The binder covered a mostly helical surface of a HEAT repeat protein from Bacteroidota, where acidic side chains sat among aromatic and aliphatic ones. It was a nanobody, numbered here sequentially along its chain rather than by an antibody scheme. All structures and binding outcomes were predictions, with no measurements behind them.

Target: MSDFVYFWGDTMARKSKKIPEPLDLSVEARWIRETLGDYGRSTDFLSVVDEWAVLPERIKGLVDLAVSGDVHPFPQYASHLLLHVARKNPEGVAIHHDQLLDGVLSTENTSVKRNGLGALLCLPLQPYREGDLLDWLFKVLQNPASQPGLISYSVRKLADFVKVYPELKEEVIMALEWRADMTGDSGLMVLGRFLTKSGRK

Starting nanobody: QVQLVESGGGLVQAGGSLRLSCAASGFTDDAPLEAWYRQAPGKEREWVAAIYVDNGKIKYADSVKGRFTISRDNAKNTVYLQMNSLKPEDTAVYYCYVRDYNRYWGQGTQVTVSA

Modelled complex:
Amino acid sequence: MSDFVYFWGDTMARKSKKIPEPLDLSVEARWIRETLGDYGRSTDFLSVVDEWAVLPERIKGLVDLAVSGDVHPFPQYASHLLLHVARKNPEGVAIHHDQLLDGVLSTENTSVKRNGLGALLCLPLQPYREGDLLDWLFKVLQNPASQPGLISYSVRKLADFVKVYPELKEEVIMALEWRADMTGDSGLMVLGRFLTKSGRK
Amino acid sequence: QVQLVESGGGLVQAGGSLRLSCAASGFTDDAPLEAWYRQAPGKEREWVAAIYVDNGKIKYADSVKGRFTISRDNAKNTVYLQMNSLKPEDTAVYYCYVRDYNRYWGQGTQVTVSA
């Protein structure tokens, strides 16, 4: 029914009611959402990782929820768990690679970007949107507001790219030198880590 | 589709100069990185110089610092490599390189520096 549409003159009043969860969440994502709602941010949060990492429906639910348009804290919590699950079962997460990458590139949620990239680090490089990922990683390095965790994961992912495309090495060095000019000793430390990880010619 | 066309190579005596050009077409926006690489006979391709288009930052390989200058003409979407004080060891095929979100190479232009 379109009765709600009749009240165009009071948009704020219509938005005062609770907005339900996204209608397009998968069954797997809804299960995760409901379960995370019960747990909150307790130290038991990570206790499920060993169990969920071997269950394909839980991995699917974590990916679906992490890249969803859901309200805080559900995408953040799901992406955090997904990062740990990917460390334990990279093959189980890899089947969701394309969806995860799409979410990381499109989301405005900095926690989802960081945790999602951390999960992608556990996965082999794949051709799907490789150019878009590469471009974004350099933009992360060039943005002085990028958080240290995102920088760390970006540099590690770029080191993986350099192993396949050696010509990227000088561009990464150039970007990190520029960042060190902006950030001093912390930027020099990041550059040093990259040189160690990519020191093979 | 994206095309990179190098020109300006040739034979020159040591101490001489050449200017290489790379005309780029098919890009929707300026690529963030443009560079020159070279490959001498029997050696691996090596980086020579690079420019970030957005901020104009430039870097050179140590072997060419002070002798080579990379520059760009935004209106022509063309990158240049001015090579001065050329040495026989500069003899190589020079490649234009552009990184958008993909990596693109030109066909190469031969530079030969005679003693």
């Amino acid at each position: 029914m379109s009765d709600f549409v009749y009240f165009w003159g009071d948009t704020m009043a219509r938005k005062s009611k609770k907005i339900p969860e996204p209608l397009d969440l998968s069954v797997e994502a809804r299960w995760i959402r409901e379960t995370l709602g019960d747990y909150g941010r307790s130290t038991d949060f990570l206790s499920v990782v060993d169990e969920w990492a071997v269950l394909p429906e839980r991995i699917k639910g974590l990916v679906d929820l992490a890249v969803s348009g859901d309200v805080h804290p559900f995408p953040q919590y799901a992406s955090h768990l997904l990062l740990h699950v990917a460390r334990k079962n990279p093959e189980g997460v890899a089947i969701h690679h394309d969806q995860l990458l799409d979410g990381v590139l499109s989301t405005e949620n900095t926690s989802v970007k960081r945790n999602g990239l951390g999960a992608l680090l556990c996965l082999p490089l794949q051709p799907y949107r490789e150019g878009d990922l590469l471009d974004w990683l350099f933009k992360v390095l060039q943005n002085p507001a990028s958080q240290p965790g995102l920088i760390s994961y970006s540099v590690r992912k770029l080191a993986d790219f350099v192993k396949v495309y050696p010509e990227l090495k000088e561009e990464v060095i150039m970007a990190l030198e520029w960042r060190a000019d902006m950030t001093g000793d912390s930027g020099l430390m990041v550059l040093g880590r990259f040189l160690t990880k990519s020191g093979r010619k | 589709q994206v095309q990179l066309v190098e020109s300006g190579g040739g034979l020159v005596q040591a101490g001489g100069s050449l200017r290489l050009s790379c005309a780029a077409s098919g890009f929707t926006d300026d690529a963030p990185l443009e560079a020159w690489y070279r490959q001498a006979p029997g050696k691996e391709r090596e980086w020579v110089a690079a420019i970030y288009v957005d901020n104009g930052k430039i870097k050179y390989a140590d072997s060419v610092k002070g002798r080579f200058t990379i520059s760009r003409d935004n209106a022509k979407n063309t990158v240049y490599l001015q090579m001065n004080s050329l040495k026989p060891e500069d003899t190589a095929v020079y490649y234009c390189y552009v990184r958008d979100y993909n990596r693109y190479w030109g066909q190469g232009t031969q530079v030969t520096v005679s003693a």

Each change was made to the nanobody and judged against the baseline, the best design up to that point.

## Design 1: I58P

Ile58 in CDR2 only grazed the target's Met174. After I58P, the binder was predicted to bind more loosely. Proline made no lasting contact. With so little contact to lose, its rigid backbone and missing amide hydrogen were the more probable cause. The starting design remained the baseline.

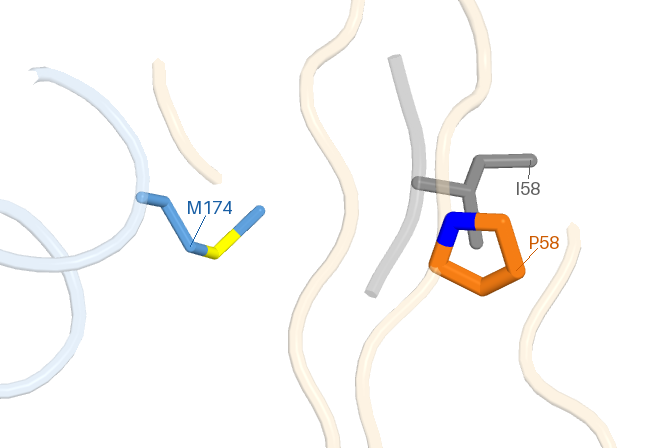
I58P near target Met174, with the old side chain gray, the new one orange and target residues blue. These views use one predicted model apiece and draw its polar contacts as dashes; some don't hold up in repeat predictions, and the text doesn't count them.

## Design 2: P32A+K57I

Pro32 in CDR1 brushed the target's Asp135, while Lys57 in CDR2 lay against Trp178 and formed a salt bridge with Asp181. Carrying P32A+K57I, the binder was predicted to attach about as firmly, and the pair was not kept. Ala32 still brushed Asp135, and Ile57 retained only Trp178. The binder's Tyr52 gained packing and a hydrogen bond with Glu171, possibly offsetting the lost bridge.

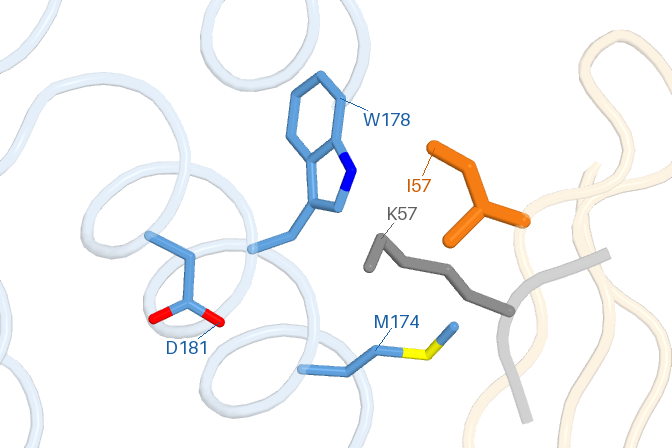
K57I with target Met174, Trp178 and Asp181.

## Design 3: Y97H

Tyr97 in CDR3 rested against the target's Glu167. Predicted binding deteriorated sharply after Y97H, which was dropped. The model could not place the binder reliably. Histidine's smaller, more polar ring may have covered Glu167 poorly, though one contact hardly explained so large a loss.

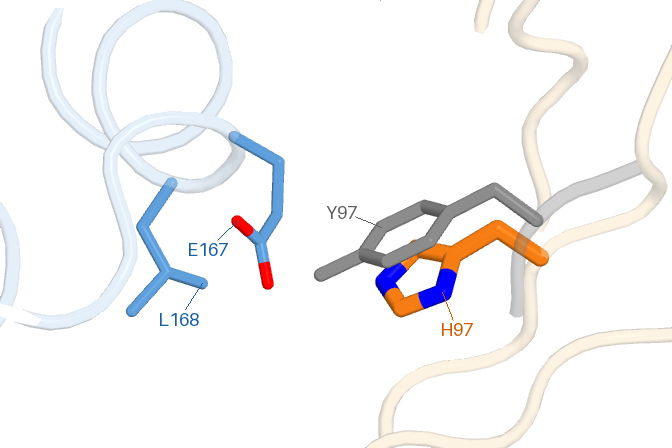
Y97H with target Glu167 and Leu168.

## Design 4: Y52I+Y97W

Tyr52 in CDR2 covered the target's Met174 and Ala175, and Tyr97 met Glu167. Against the baseline, Y52I+Y97W came out far worse in the prediction and was discarded. No dependable pose emerged. Design 3 made position 97 a suspect, but the two changes could not be separated.

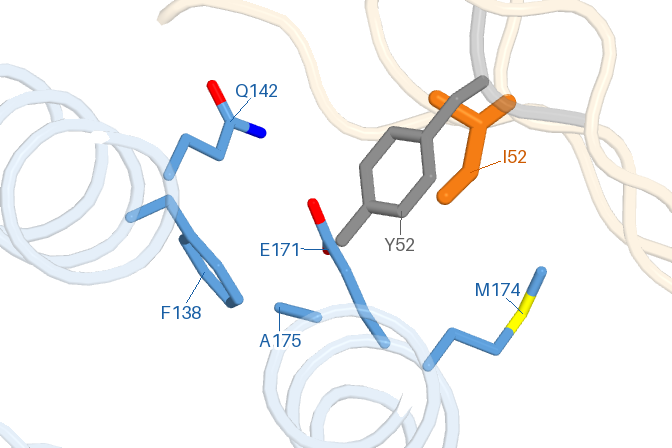
Y52I with target Phe138, Gln142, Glu171, Met174 and Ala175.

## Design 5: K57V+R99N

Lys57 contacted the target's Trp178 and Asp181. Arg99 in CDR3 lay along Phe138 and Glu171, pairing with the latter's charge. After K57V+R99N, the binder was predicted to bind much more loosely, so neither stayed. Its placement became uncertain. Since design 2 had tolerated losing Lys57, the likelier cause was the short, neutral Asn99, which lacked arginine's reach and charge.

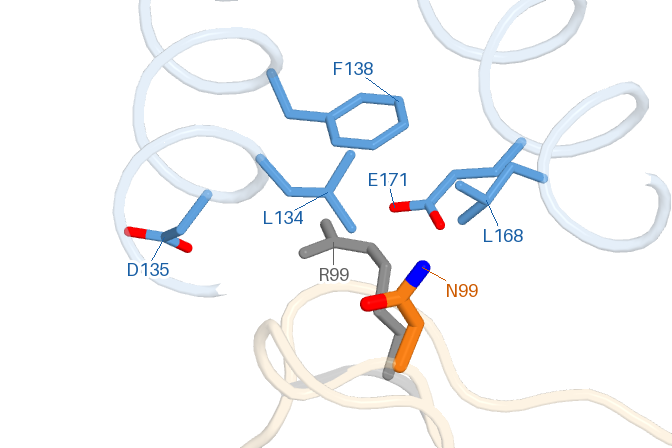
R99N laid onto the earlier design's pose, with target Leu134, Asp135, Phe138, Leu168 and Glu171.

## Design 6: L33G

Leu33 in CDR1 leaned on the target's Glu171. Carrying L33G, the binder was expected to attach far less firmly, and leucine stayed. No trustworthy pose was found. Removing the side chain probably left a gap over Glu171 and may have loosened the loop.

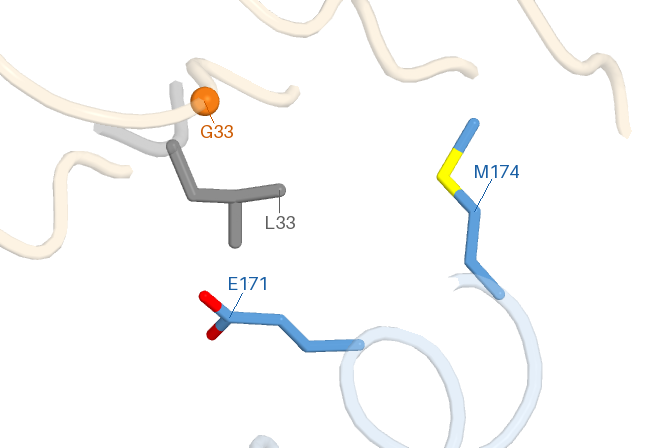
L33G with target Glu171 and Met174.

## Design 7: Y101G

Tyr101 in CDR3 sat against the target's Gly131 and Asp135. Predicted binding improved after Y101G, making this the new baseline. The Gly101 backbone hydrogen-bonded to Asp135, suggesting that losing the ring let the loop approach more closely. The gain came even though the binder's Asp100 now lay near the like-charged Asp135.

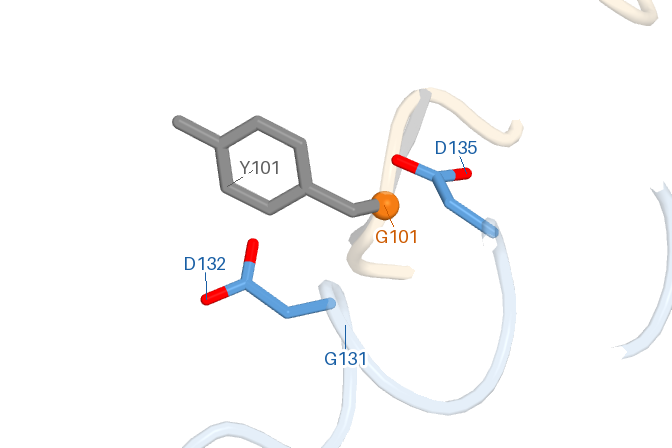
Y101G with target Gly131, Asp132 and Asp135.

## Design 8: L33Y+K57Y

Leu33 touched the target's Glu171, while Lys57 now only skimmed Met174, Glu177, Trp178 and Asp181. The prediction put L33Y+K57Y ahead of the baseline, and both changes were carried forward. Tyr33 reached Met174 as well as Glu171, and Tyr57 settled against Met174 and Trp178. Broad rings plausibly suited the methionine and tryptophan, though neither change could be credited alone.

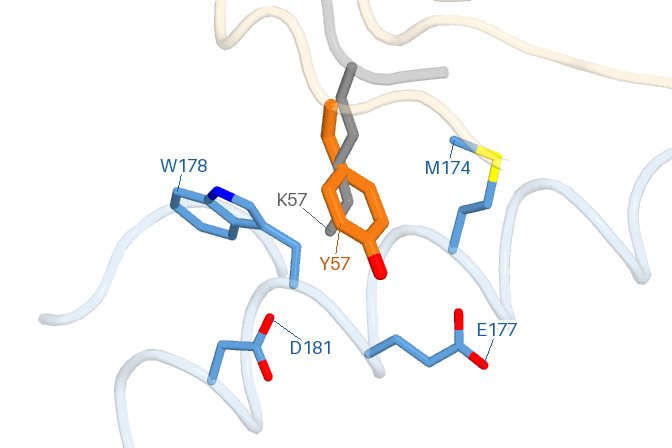
K57Y with target Met174, Glu177, Trp178 and Asp181.

## Design 9: D100E

Asp100 in CDR3 sat close to the target's Asp135, two negative charges together. After D100E, the binder was expected to bind about as before, and the baseline stood. Glu100 had no persistent target contact, so the apparent repulsion had probably cost little.

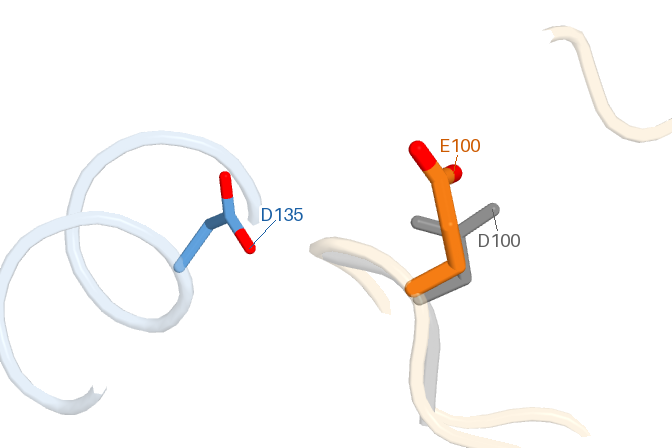
D100E near target Asp135.

## Design 10: Y57I

Tyr57 lay across the target's Met174 and Trp178. Carrying Y57I, the binder was predicted to attach with similar firmness, and tyrosine was retained. Ile57 held Trp178 but lost Met174. A ring seemed unnecessary here, which hinted that Tyr33 had contributed more to design 8.

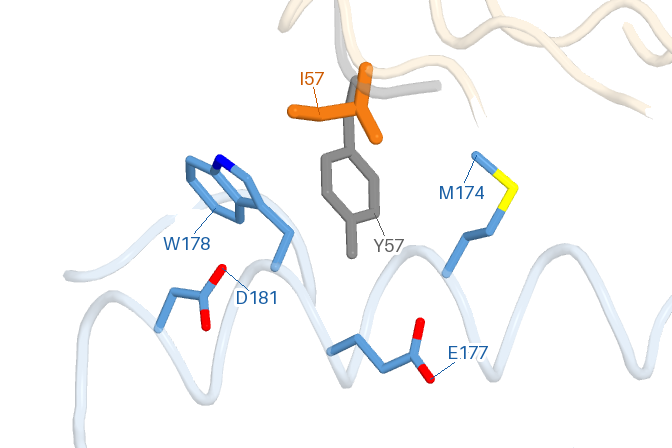
Y57I with target Met174, Glu177, Trp178 and Asp181.

## Design 11: Y97N+R103F

Tyr97 met the target's Glu167. Arg103 in CDR3 lay against Tyr165, Glu167 and Leu168 and formed a salt bridge with Glu167. Computed binding deteriorated greatly after Y97N+R103F, and the pair was dropped. Phe103 touched the same three residues but could not supply the bridge. Asn97 made no stable contact, and the framework's Tyr37 stopped packing against Glu167, although Tyr52 picked up Gln142. Stripping several partners from Glu167 probably caused the loss.

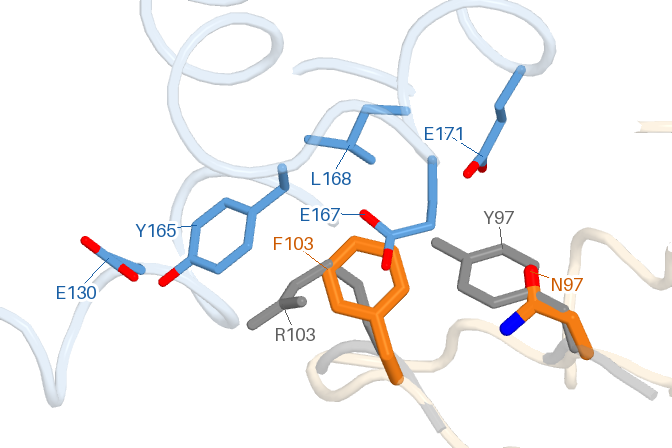
Y97N+R103F with target Glu130, Tyr165, Glu167, Leu168 and Glu171.

## Design 12: Y33N

Tyr33 spanned the target's Glu171 and Met174. Compared with the baseline, Y33N fared far worse in the model and was discarded. Asn33 still touched Glu171 and even hydrogen-bonded to it, but missed Met174, while the binder's Arg103 lost its packing on Glu167. Together with L33G, this suggested that position 33 needed nonpolar bulk more than a hydrogen bond.

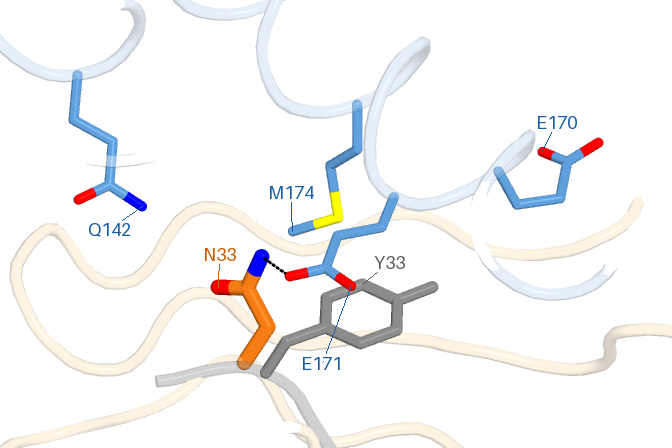
Y33N with target Gln142, Glu170, Glu171 and Met174.

## Design 13: Y57F

Tyr57 rested on the target's Met174 and Trp178. After Y57F, the binder was predicted to bind about as well, leaving the baseline unchanged. Phe57 kept both contacts, so the hydroxyl apparently added little.

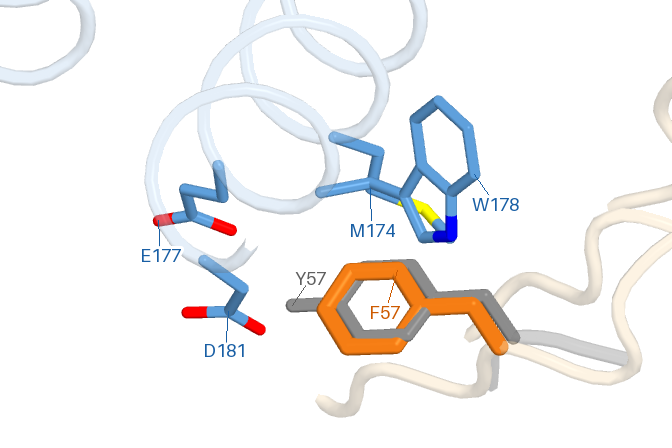
Y57F with target Met174, Glu177, Trp178 and Asp181.

## Design 14: Y52F+Y97R

Tyr52 covered the target's Glu171, Met174 and Ala175 and hydrogen-bonded to the Glu171 backbone. Tyr97 lay against Glu167. Carrying Y52F+Y97R, the binder was expected to attach less firmly, and neither change was kept. Phe52 preserved the packing without the hydrogen bond. Arg97 still touched Glu167 and added a salt bridge to Glu171. Elsewhere, Arg99 gained Leu134, but Arg103 no longer packed against Glu167. Disturbance around Glu167 may have outweighed the new bridge, though neither change was isolated.

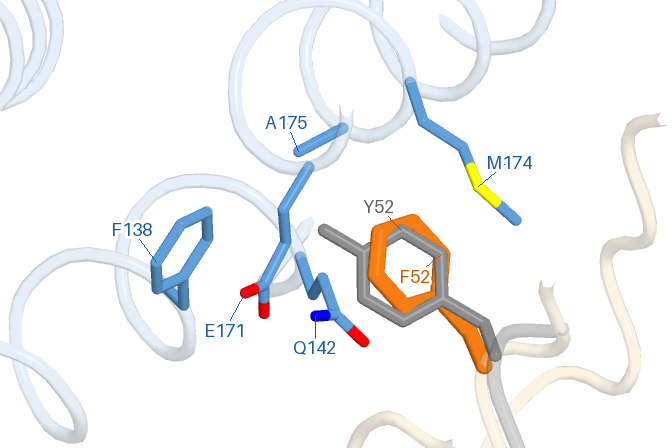
Y52F with target Phe138, Gln142, Glu171, Met174 and Ala175.

## Design 15: Y33D+R103K

Tyr33 covered the target's Glu171 and Met174, and Arg103 contacted Tyr165, Leu168 and its charge partner Glu167. Predicted binding deteriorated severely after Y33D+R103K, so the baseline held. The model found no convincing placement. Aspartate removed bulk and would have put a negative charge beside Glu171, probably reason enough. Whether lysine could replace Arg103 remained open.

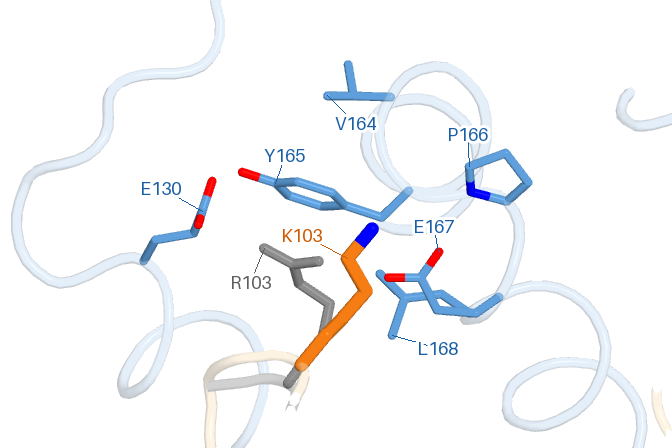
R103K laid onto the earlier design's pose, with target Glu130 and Val164 through Leu168.

## Design 16: Y52L

Tyr52 lay over the target's Glu171, Met174 and Ala175, with its hydrogen bond to the Glu171 backbone. The prediction favored Y52L over the baseline, and it was carried forward. Leu52 gave up Glu171 but kept Met174 and Ala175, while the binder's Asn55 gained a hydrogen bond to Gln142. The smaller side chain may have let CDR2 settle better. Tyrosine's hydrogen bond thus looked dispensable, pointing further toward position 97 in designs 4 and 14.

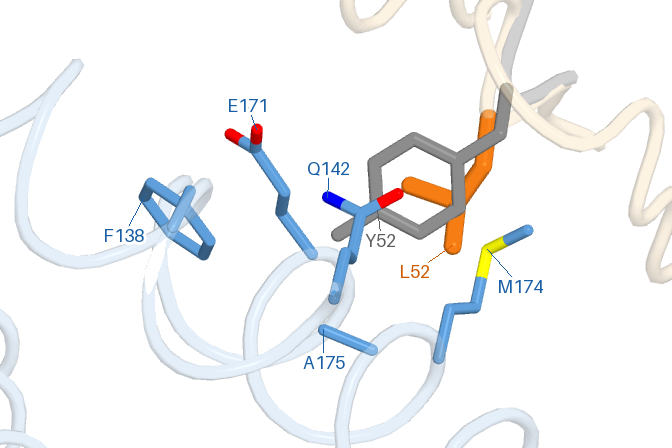
Y52L with target Phe138, Gln142, Glu171, Met174 and Ala175.

## Design 17: I58W

Ile58 made only glancing contact with the target's Met174. After I58W, the binder was expected to bind much as before, and the change was not adopted. Trp58 also just grazed Met174, and Leu52 lost its contact with Ala175. This side chain seemed peripheral, consistent with proline having acted through the backbone.

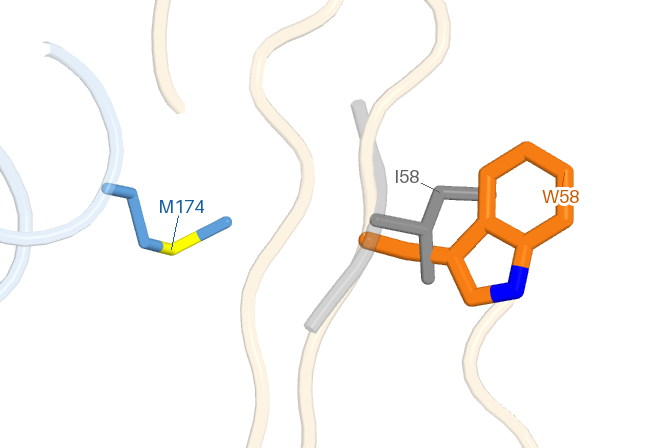
I58W near target Met174.

## What the predictions favored

The best binder was design 16, carrying L33Y+Y52L+K57Y+Y101G. It was predicted to bind far better than the starting nanobody, with a confidently modelled interface.

Final nanobody: QVQLVESGGGLVQAGGSLRLSCAASGFTDDAPYEAWYRQAPGKEREWVAAILVDNGYIKYADSVKGRFTISRDNAKNTVYLQMNSLKPEDTAVYYCYVRDGNRYWGQGTQVTVSA

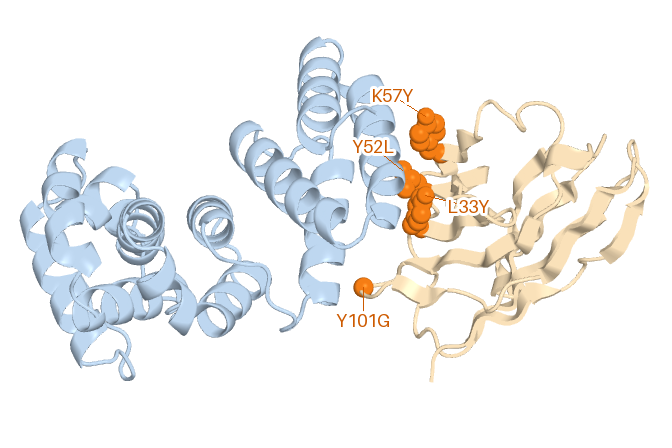
The whole final complex, target pale blue and binder pale orange, with side chains that differ from the start as orange spheres.

On the acidic side of the site, the predictions favored long, positive side chains backed by aromatics. The binder's Arg99 formed salt bridges with the target's Asp135 and Glu171 while lying against Phe138. Arg103 paired with Glu167, which was also met by Tyr97 and the framework's Tyr37 and Trp105. Position 101 did better as glycine, offering its backbone to Asp135.

Around the target's Glu171, Met174, Ala175 and Trp178, they favored fitted hydrophobic surface: a bulky residue such as tyrosine at binder position 33, leucine at 52, and tyrosine, phenylalanine or isoleucine at 57. The binder's Asn55 and Lys59 added polar links to Gln142 and Glu177, though neither was varied.

They disfavored small or acidic residues at 33, proline at 58, and every design that replaced Tyr97. Replacing Arg99 or Arg103 also looked risky, although each was changed only alongside another residue. An added hydrogen bond or salt bridge did not rescue designs that lost packing around the target's Glu167 or Met174.